# Reading a Minibinder Against Hydrogenase Maturation Protease

The target is a hydrogenase maturation protease from Acidobacteriota: MPGAKAKKYRALLLCCGHMDRGDDAIGPLCASALEDRRIPVRNVQGETSEMLDAWQQAESVIVVDAISSRKTPPGTLIRIDSADAAFQPEAARCSTHGLGLAQAVKLGRVLKCLPEKLILMGLEAESFEWAATLSPPVAAAMPALLDAIEAEWRKLTIAPARARR

The starting binder: SYLIRRAREYARRGDYERIAELIVEAVRRREPELAEEAARVLAELRDESREAFRSAVRELYRRLEEQQ

A model of the two together, with the target as the first chain:
Amino acid sequence: MPGAKAKKYRALLLCCGHMDRGDDAIGPLCASALEDRRIPVRNVQGETSEMLDAWQQAESVIVVDAISSRKTPPGTLIRIDSADAAFQPEAARCSTHGLGLAQAVKLGRVLKCLPEKLILMGLEAESFEWAATLSPPVAAAMPALLDAIEAEWRKLTIAPARARR
Amino acid sequence: SYLIRRAREYARRGDYERIAELIVEAVRRREPELAEEAARVLAELRDESREAFRSAVRELYRRLEEQQ
Repeated sequence: MPGAKAKKYRALLLCCGHMDRGDDAIGPLCASALEDRRIPVRNVQGETSEMLDAWQQAESVIVVDAISSRKTPPGTLIRIDSADAAFQPEAARCSTHGLGLAQAVKLGRVLKCLPEKLILMGLEAESFEWAATLSPPVAAAMPALLDAIEAEWRKLTIAPARARR
Repeated sequence: SYLIRRAREYARRGDYERIAELIVEAVRRREPELAEEAARVLAELRDESREAFRSAVRELYRRLEEQQ
């Protein structure tokens, strides 16, 4: 009964952010680079209803965003599964734009419509000032982030045979 | 079910506040089947009108926040 619901997508990759707000460009820049790797990406603003709509369509979701936890140096790679106790969607940049990711997670738990896997991936940001480029430590970490996202995407889209142990 | 029938009636009238009230009530009862019905109501609203869905989600969050 629960496992019988067919989702439209096995996995969705959502990139949040804005190109002209310094490190808020992490998401859009990832989206461009991942499309070059032939990985399907959905650019999103991260608004709560938009996130809930996407989550209801997929078994697993990766959200790519800038992180503002102030607990790690800028450029630190962050990967947090919603099942981890350390999962803090409030740290995601898109959670600061009105009703965002944190509120979507709260509603998704209440409505029992969170995906089986919800993974937040990104880099700790240094600055969101008006700027056309990433800060140096964030820019230096972008290749590692892209490789990690691709690895995660492959696990989510190929792994049904491996889920059997 | 009764929740979905009432929600569809309110959706035809554009009464998104009443739809949000029904969903809050279903959530407060803490029954898995009612939570699934509530999610289904939102999915049907989303399929009919993105603006209506956005409005209902905003009202739903506002009411849940008021409980805090």

Every structure and every outcome below comes from a prediction model, and none of it has been tested at the bench.

## Arg58 to His

I'm worried that changing Arg58 to His, on helix 4 of the binder, might wreck binding. Should I be?

Result: No, it is predicted to improve binding, and His58 joins the running best. The arginine had no lasting contact with the target. The histidine hydrogen-bonds to the target's Glu47 and also rests against its Leu99. A plausible reason is that a smaller, polar aromatic ring can serve both neighbors, one acidic and one greasy.

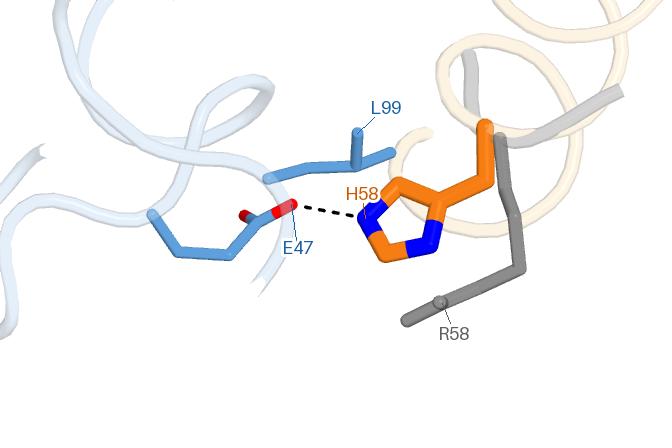
Arg58 to His in close-up, with the old side chain gray, the new one orange, and the target's Glu47 and Leu99 blue. Here and below, any dashes link polar atoms that lie close in one sampled model; the discussion ignores those that don't recur across predictions.

## Ala39 to His

Verdict on Ala39 to His, on the binder's helix 3?

Result: Detrimental, by prediction, so Ala39 stays. The alanine only grazes the target's Gln56 and Leu111. The histidine gains a hydrogen bond to the backbone of Leu111 and touches Cys113 as well. On contacts alone this should look like progress, so they do not explain the loss. The lesson is that more contact is not automatically better binding.

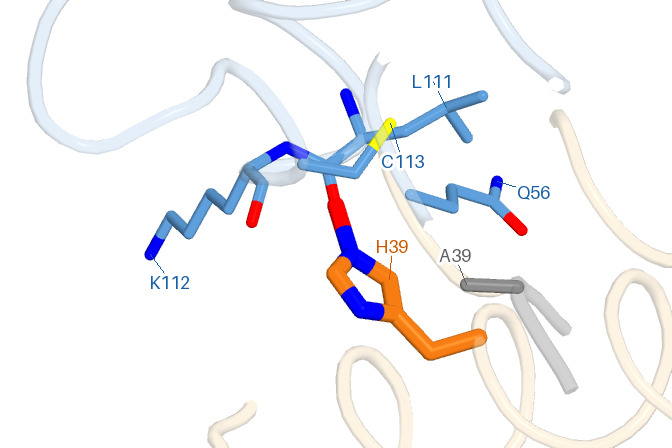
Ala39 to His in close-up, with the target's Gln56, Leu111, Lys112 and Cys113.

## Ala43 to Thr

What is the expected affinity change for the Ala43 to Thr mutant, also on helix 3?

Result: None to speak of, so the running best keeps its alanine. Ala43 makes only light contact with the target's Gln56, while Thr43 forms a hydrogen bond to it. The likely reading is that one added polar contact here is worth too little to shift the prediction.

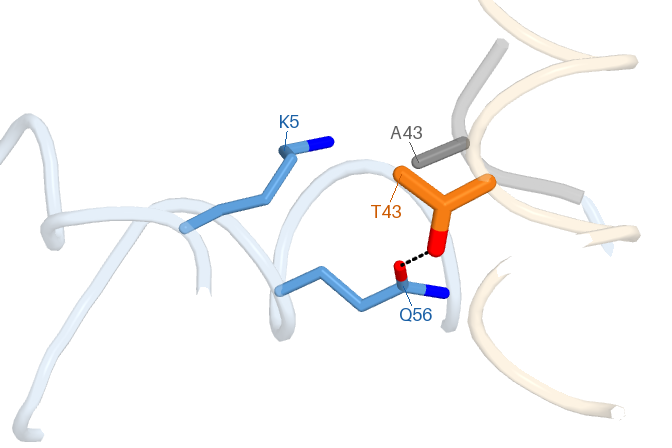
Ala43 to Thr in close-up, with the target's Lys5 and Gln56.

## Arg46 to Glu

What is the net effect on binding when Arg46, on helix 3 of the running best, is altered to Glu?

Result: A large net loss in predicted binding, and the change is dropped. Arg46 forms a salt bridge with the target's Asp53 and a hydrogen bond to its Gln56. With glutamate, the model can no longer place the binder with confidence. The probable cause is charge: a negative side chain now faces a negative aspartate.

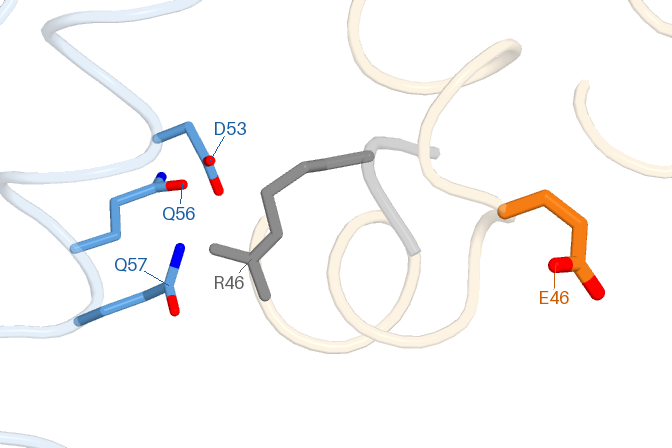
Arg46 to Glu, the mutant laid onto the earlier design's pose, with the target's Asp53, Gln56 and Gln57.

## Phe53 to Gln, Arg54 to Tyr, Leu64 to Tyr, Glu65 to Val

Do these four changes, all on helix 4, strengthen how the binder holds onto the target?

Result: No, binding is predicted to get far weaker, and the running best stands. Before the changes, Phe53 sits against the target's Ser49, Arg54 pairs with Glu47, Leu64 lightly meets Leu107 and Val110, and Glu65 pairs with Lys106. Afterward no reliable docking remains. Two charge pairs and an aromatic contact are put at risk together, so the mutant cannot say which change does the harm.

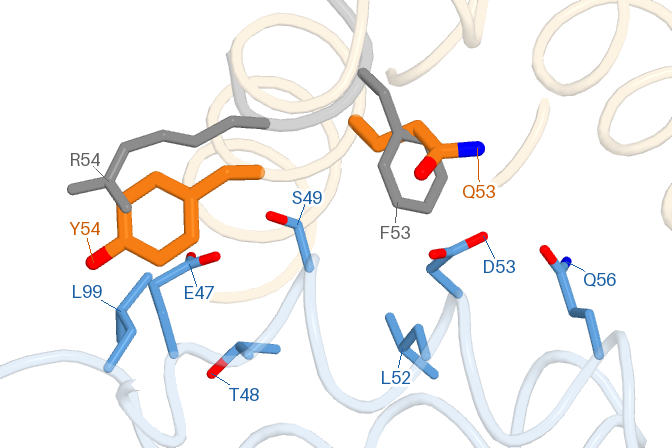
Phe53 to Gln and Arg54 to Tyr, laid onto the earlier design's pose, with target residues including Glu47, Ser49 and Asp53.

## Arg46 to Asn

I'm worried that Arg46 to Asn might wreck binding. Should I be, given that asparagine is polar but uncharged?

Result: Yes, binding is predicted to worsen greatly, and Arg46 stays. The salt bridge to the target's Asp53 needs a positive charge that asparagine lacks, and the model loses its confident placement. Since the glutamate mutant fares badly too, the simplest inference is that repulsion isn't required for harm; losing the positive charge may be enough.

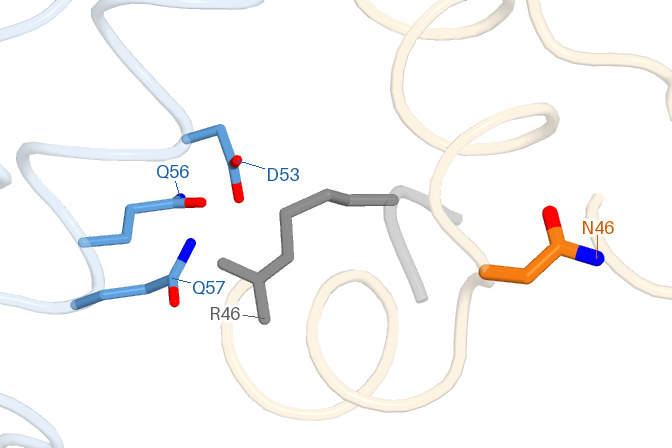
Arg46 to Asn, laid onto the earlier design's pose, with the target's Asp53, Gln56 and Gln57.

## Phe53 to Gln

Verdict on Phe53 to Gln, now made alone on helix 4?

Result: Strongly detrimental, by prediction, and Phe53 stays. The phenylalanine lies against the target's Ser49; with glutamine, the docked arrangement is no longer predicted with any certainty. This mutant isolates one member of the earlier group of four and shows it is damaging by itself. Presumably a flexible polar chain does not replace the bulk of an aromatic ring.

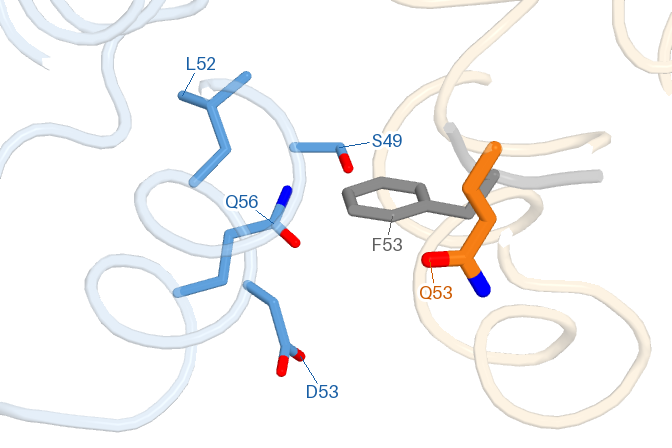
Phe53 to Gln, laid onto the earlier design's pose, with the target's Ser49, Leu52, Asp53 and Gln56.

## Leu60 to Phe

What is the expected affinity change for the Leu60 to Phe mutant, on helix 4?

Result: A large decrease, so Leu60 stays. The leucine nestles against the target's Leu107, and the phenylalanine leaves the model without a trustworthy pose. Both side chains are hydrophobic, so greasiness is not the issue. Size may be: the larger ring perhaps does not fit where leucine does.

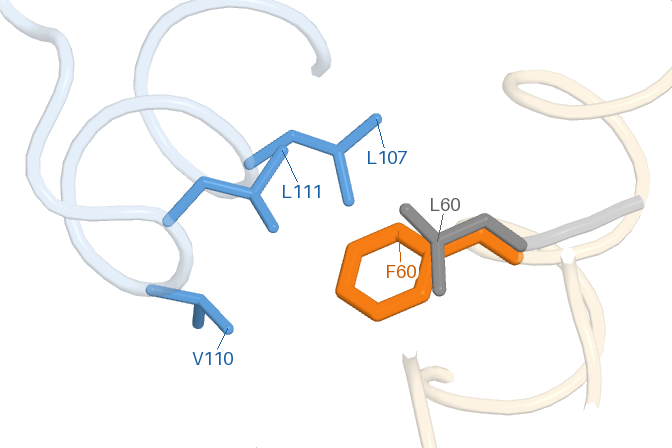
Leu60 to Phe, laid onto the earlier design's pose, with the target's Leu107, Val110 and Leu111.

## Ala39 to Met, Phe53 to Leu, Arg54 to Leu, Leu64 to Gln

What is the net effect on binding when the running best is altered at these four positions, one on helix 3 and three on helix 4?

Result: A large net loss in predicted binding, and nothing is carried forward. Ala39 grazes the target's Gln56 and Leu111, Phe53 touches Ser49, Arg54 pairs with Glu47, and Leu64 skims Leu107 and Val110. No dependable pose survives. Losing the arginine's charge beside Glu47 is a reasonable suspect, but the four changes cannot be separated.

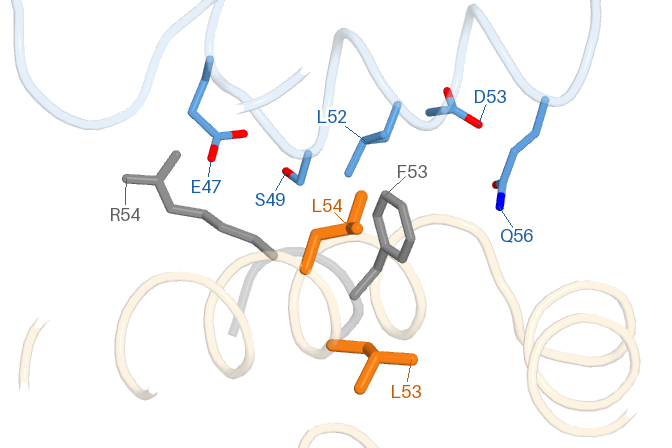
Arg54 to Leu and Phe53 to Leu, laid onto the earlier design's pose, with target residues including Glu47, Ser49 and Asp53.

## Ala35 to Glu, Ala39 to Trp, Arg54 to Gly, Tyr61 to Met

Does this set, split between helices 3 and 4, strengthen how the binder holds onto the target?

Result: No, binding is predicted to get much weaker, and the running best is unchanged. Ala35 and Ala39 both lie lightly near the target's Leu111, Arg54 pairs with Glu47, and Tyr61 covers Leu99, Gln103 and Leu107. The mutant has no settled pose. Glycine removes the whole side chain that met Glu47, which may contribute, though the blame cannot be divided.

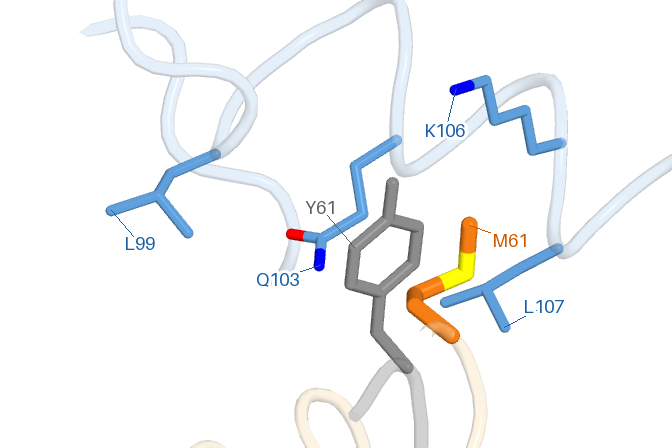
Tyr61 to Met in close-up, with the target's Leu99, Gln103, Lys106 and Leu107.

## Arg46 to Tyr, Arg54 to His, Val57 to Leu, His58 to Leu

I'm worried that this group might wreck binding. Should I be?

Result: Yes, binding is predicted to worsen severely, and all four original residues stay. Arg46 holds the target's Asp53 and Gln56, Arg54 holds Glu47, Val57 fits against Thr48, Ser49 and Leu52, and His58 reaches Glu47 and Leu99. Confidence in the docking disappears. Tyrosine at 46 again removes the positive charge, which agrees with the single mutants there, but the other three changes remain unresolved.

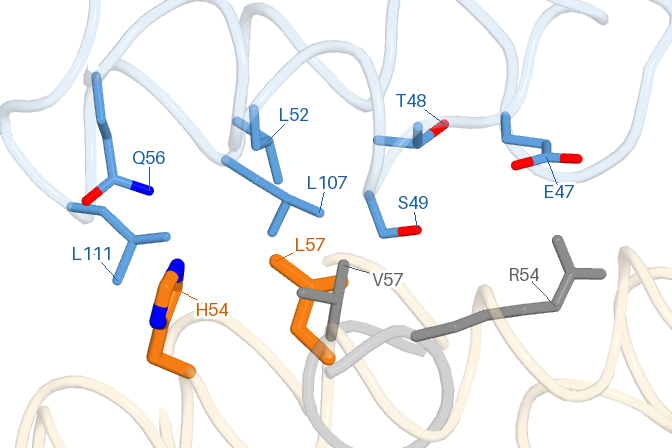
Val57 to Leu and Arg54 to His in close-up, with target residues including Glu47, Thr48, Ser49 and Leu52.

## Tyr61 to Asp

Verdict on Tyr61 to Asp, on helix 4?

Result: Severely detrimental, by prediction, so Tyr61 stays. The tyrosine spreads over the target's Leu99, Gln103 and Leu107, and with aspartate the model finds no firm placement. A short, charged side chain is probably a poor substitute for a broad aromatic one beside two leucines.

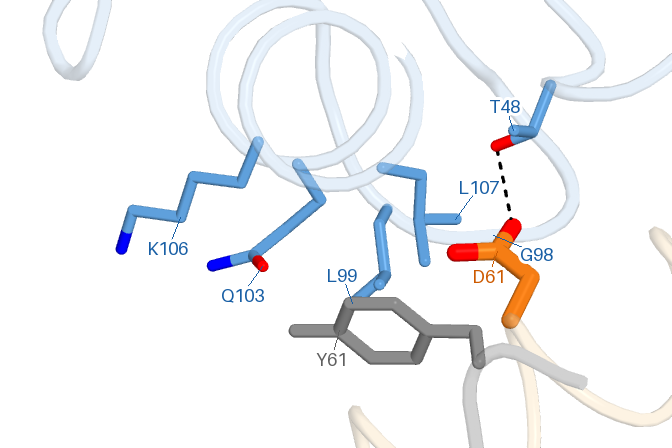
Tyr61 to Asp in close-up, with target residues including Leu99, Gln103, Lys106 and Leu107.

## Ala43 to Phe

What is the expected affinity change for the Ala43 to Phe mutant, at the helix 3 position where threonine was tried?

Result: A large increase, and Phe43 joins the running best. Alanine merely brushed the target's Gln56; phenylalanine covers Leu52, Gln56 and Cys113. Arg46 gives up its hydrogen bond to Gln56 in the exchange, yet the prediction still improves greatly. The likely reason is hydrophobic bulk, which threonine could not supply.

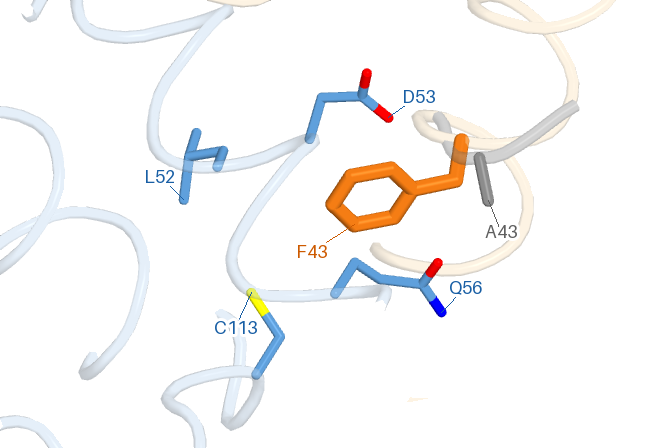
Ala43 to Phe in close-up, with the target's Leu52, Asp53, Gln56 and Cys113.

## Glu36 to Gln, Ala39 to Glu, Phe43 to Leu, Tyr61 to Phe

What is the net effect on binding when the running best takes on these four changes, three on helix 3 and one on helix 4?

Result: A large net loss in predicted binding, and none is kept. Glu36 lightly meets the target's Leu111 and Lys112, Ala39 touches Leu111, Phe43 covers Leu52, Gln56 and Cys113, and Tyr61 covers Leu99, Gln103 and Leu107. The pose becomes unreliable. An acid at 39, next to a leucine, looks unfavorable, but no single change can be held responsible.

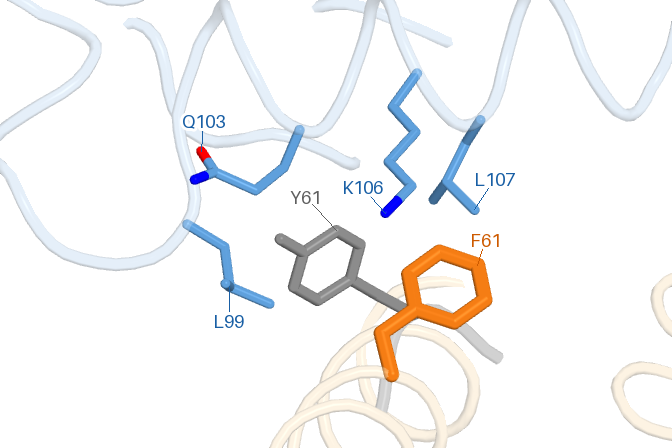
Tyr61 to Phe, laid onto the earlier design's pose, with the target's Leu99, Gln103, Lys106 and Leu107.

## Glu36 to Arg

Does Glu36 to Arg, on helix 3, strengthen how the binder holds onto the target?

Result: Yes, it is predicted to strengthen binding, and Arg36 joins the running best. Yet the contacts hardly differ: both side chains only skim the target's Leu111 and Lys112. Placing a positive charge near a lysine is not an obvious advantage, so the contacts leave this gain unexplained.

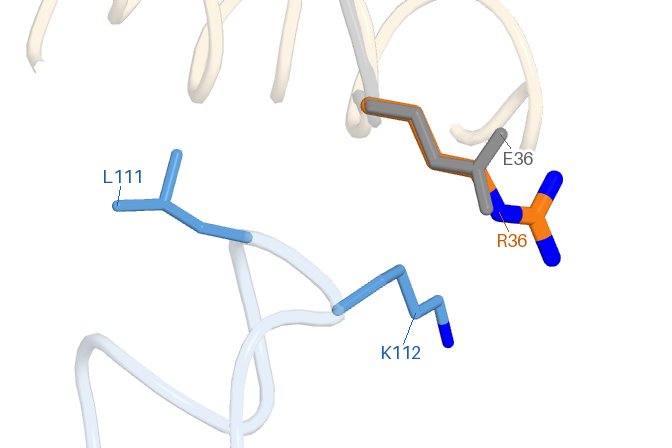
Glu36 to Arg in close-up, with the target's Leu111 and Lys112.

## Arg54 to Phe

I'm worried that Arg54 to Phe, made alone on helix 4, might wreck binding. Should I be?

Result: Yes, binding is predicted to worsen greatly, and Arg54 stays. The arginine touches the target's Glu47 and Ser49; the phenylalanine keeps only Ser49. Nearby, Phe53 loses Asp53 and His58 loses its hydrogen bond to Glu47. The natural inference is that Glu47 favors a positive partner over a greasy one.

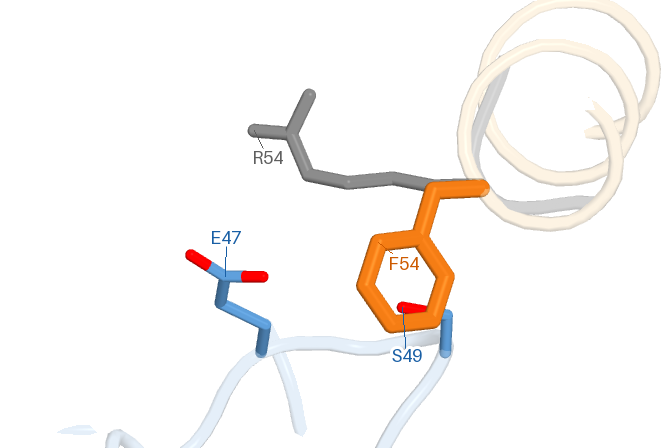
Arg54 to Phe in close-up, with the target's Glu47 and Ser49.

## Ala7 to Gly, Arg28 to Ala, Ala52 to Leu, Glu59 to Gln

Verdict on these four changes, scattered over helices 1, 2 and 4?

Result: Beneficial, by prediction, and all four join the running best. None of these residues has a lasting contact with the target, before or after. The one gain is elsewhere: Gln68, near the binder's end, hydrogen-bonds to the target's Lys106. Whether that accounts for the improvement is unclear, and the four changes cannot be ranked.

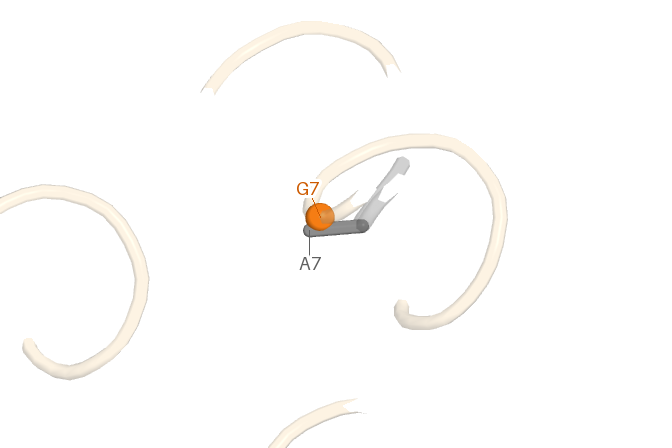
Ala7 to Gly in close-up, where no target residue is close enough to be drawn.

## Ala35 to Met, Ala39 to Trp, His58 to Met, Leu64 to Tyr

What is the expected affinity change for this mutant, which enlarges three side chains and replaces His58?

Result: A decrease, so the running best holds. Met35 adds the target's Val110, Trp39 gains firmer contact with Leu111 and Cys113, and Tyr64 reaches Lys106 and Val110. But Met58 loses Glu47 and Leu99, Phe43 trades Leu52 and Cys113 for Asp53, and Val57 lets go of Leu52. Added bulk may disturb contacts already in place, though the culprit is not isolated.

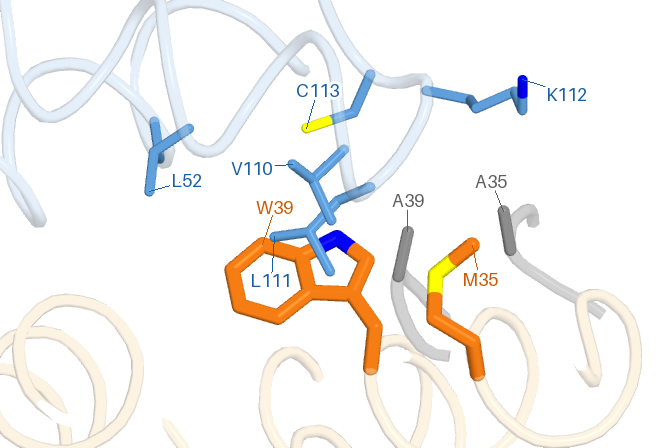
Ala39 to Trp and Ala35 to Met in close-up, with the target's Leu52, Val110, Leu111, Lys112 and Cys113.

## Arg50 to Asn

What is the net effect on binding when Arg50, on helix 4 of the running best, is altered to Asn?

Result: A large net loss in predicted binding, and Arg50 stays. It forms a salt bridge with the target's Asp53, which uncharged asparagine cannot do, and the model no longer docks the binder confidently. The likely cause is the lost charge, even with Arg46 still present to face the same aspartate.

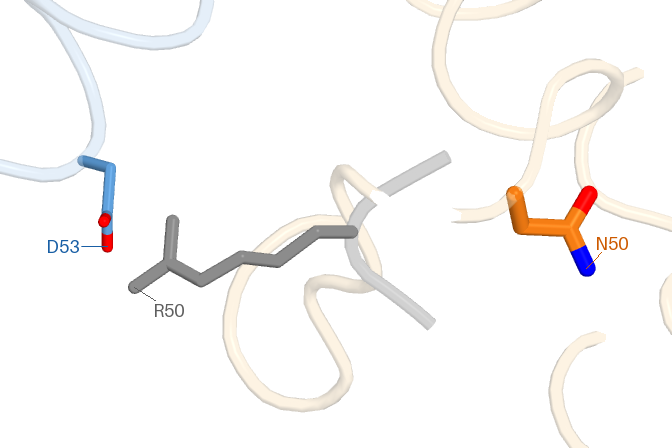
Arg50 to Asn, laid onto the earlier design's pose, with the target's Asp53.

## The final design

The overall best is the running best from the mutant with Ala7 to Gly, Arg28 to Ala, Ala52 to Leu and Glu59 to Gln, which also carries His58, Phe43 and Arg36. It is predicted to bind far better than the start.

The final binder: SYLIRRGREYARRGDYERIAELIVEAVARREPELAREAARVLFELRDESRELFRSAVHQLYRRLEEQQ

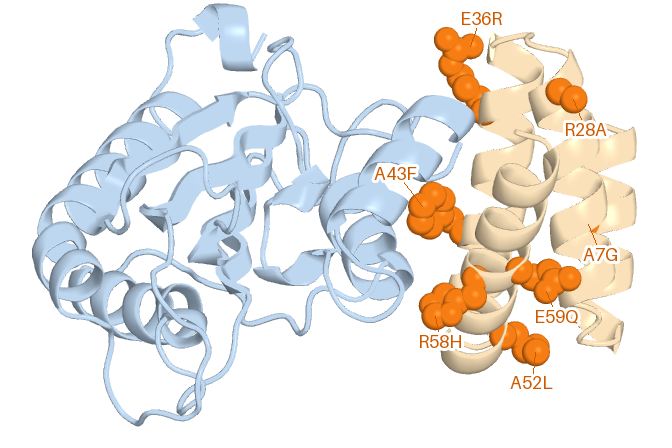
The whole final complex, with the target pale blue, the binder pale orange, and the side chains that differ from the start as orange spheres.

## What this target wants from a binder

The predictions favor positive charge opposite the target's acids. Arg46 and Arg50 face Asp53, and neither tolerates asparagine; Arg54 belongs near Glu47, where phenylalanine alone is costly. His58 suits Glu47 and Leu99, although its replacements were only tried in company.

They also favor well-sized hydrophobic and aromatic side chains. Phe43 covers Leu52, Gln56 and Cys113 where threonine adds nothing. Phe53 should not become glutamine, nor Tyr61 aspartate. Leu60 should not grow into phenylalanine beside Leu107. Val57 fits its pocket as it is, but its one replacement came in a group.

What should be avoided? Polar or acidic swaps at these aromatic positions, loss of the arginines, and bulk added for its own sake. Position 39 is the caution: histidine there gains contacts and still does worse, and the larger residues tried there appear only in losing groups. Finally, Arg36 and the changes away from the interface are predicted to help for reasons the contacts do not show, so they are worth keeping but not worth turning into rules.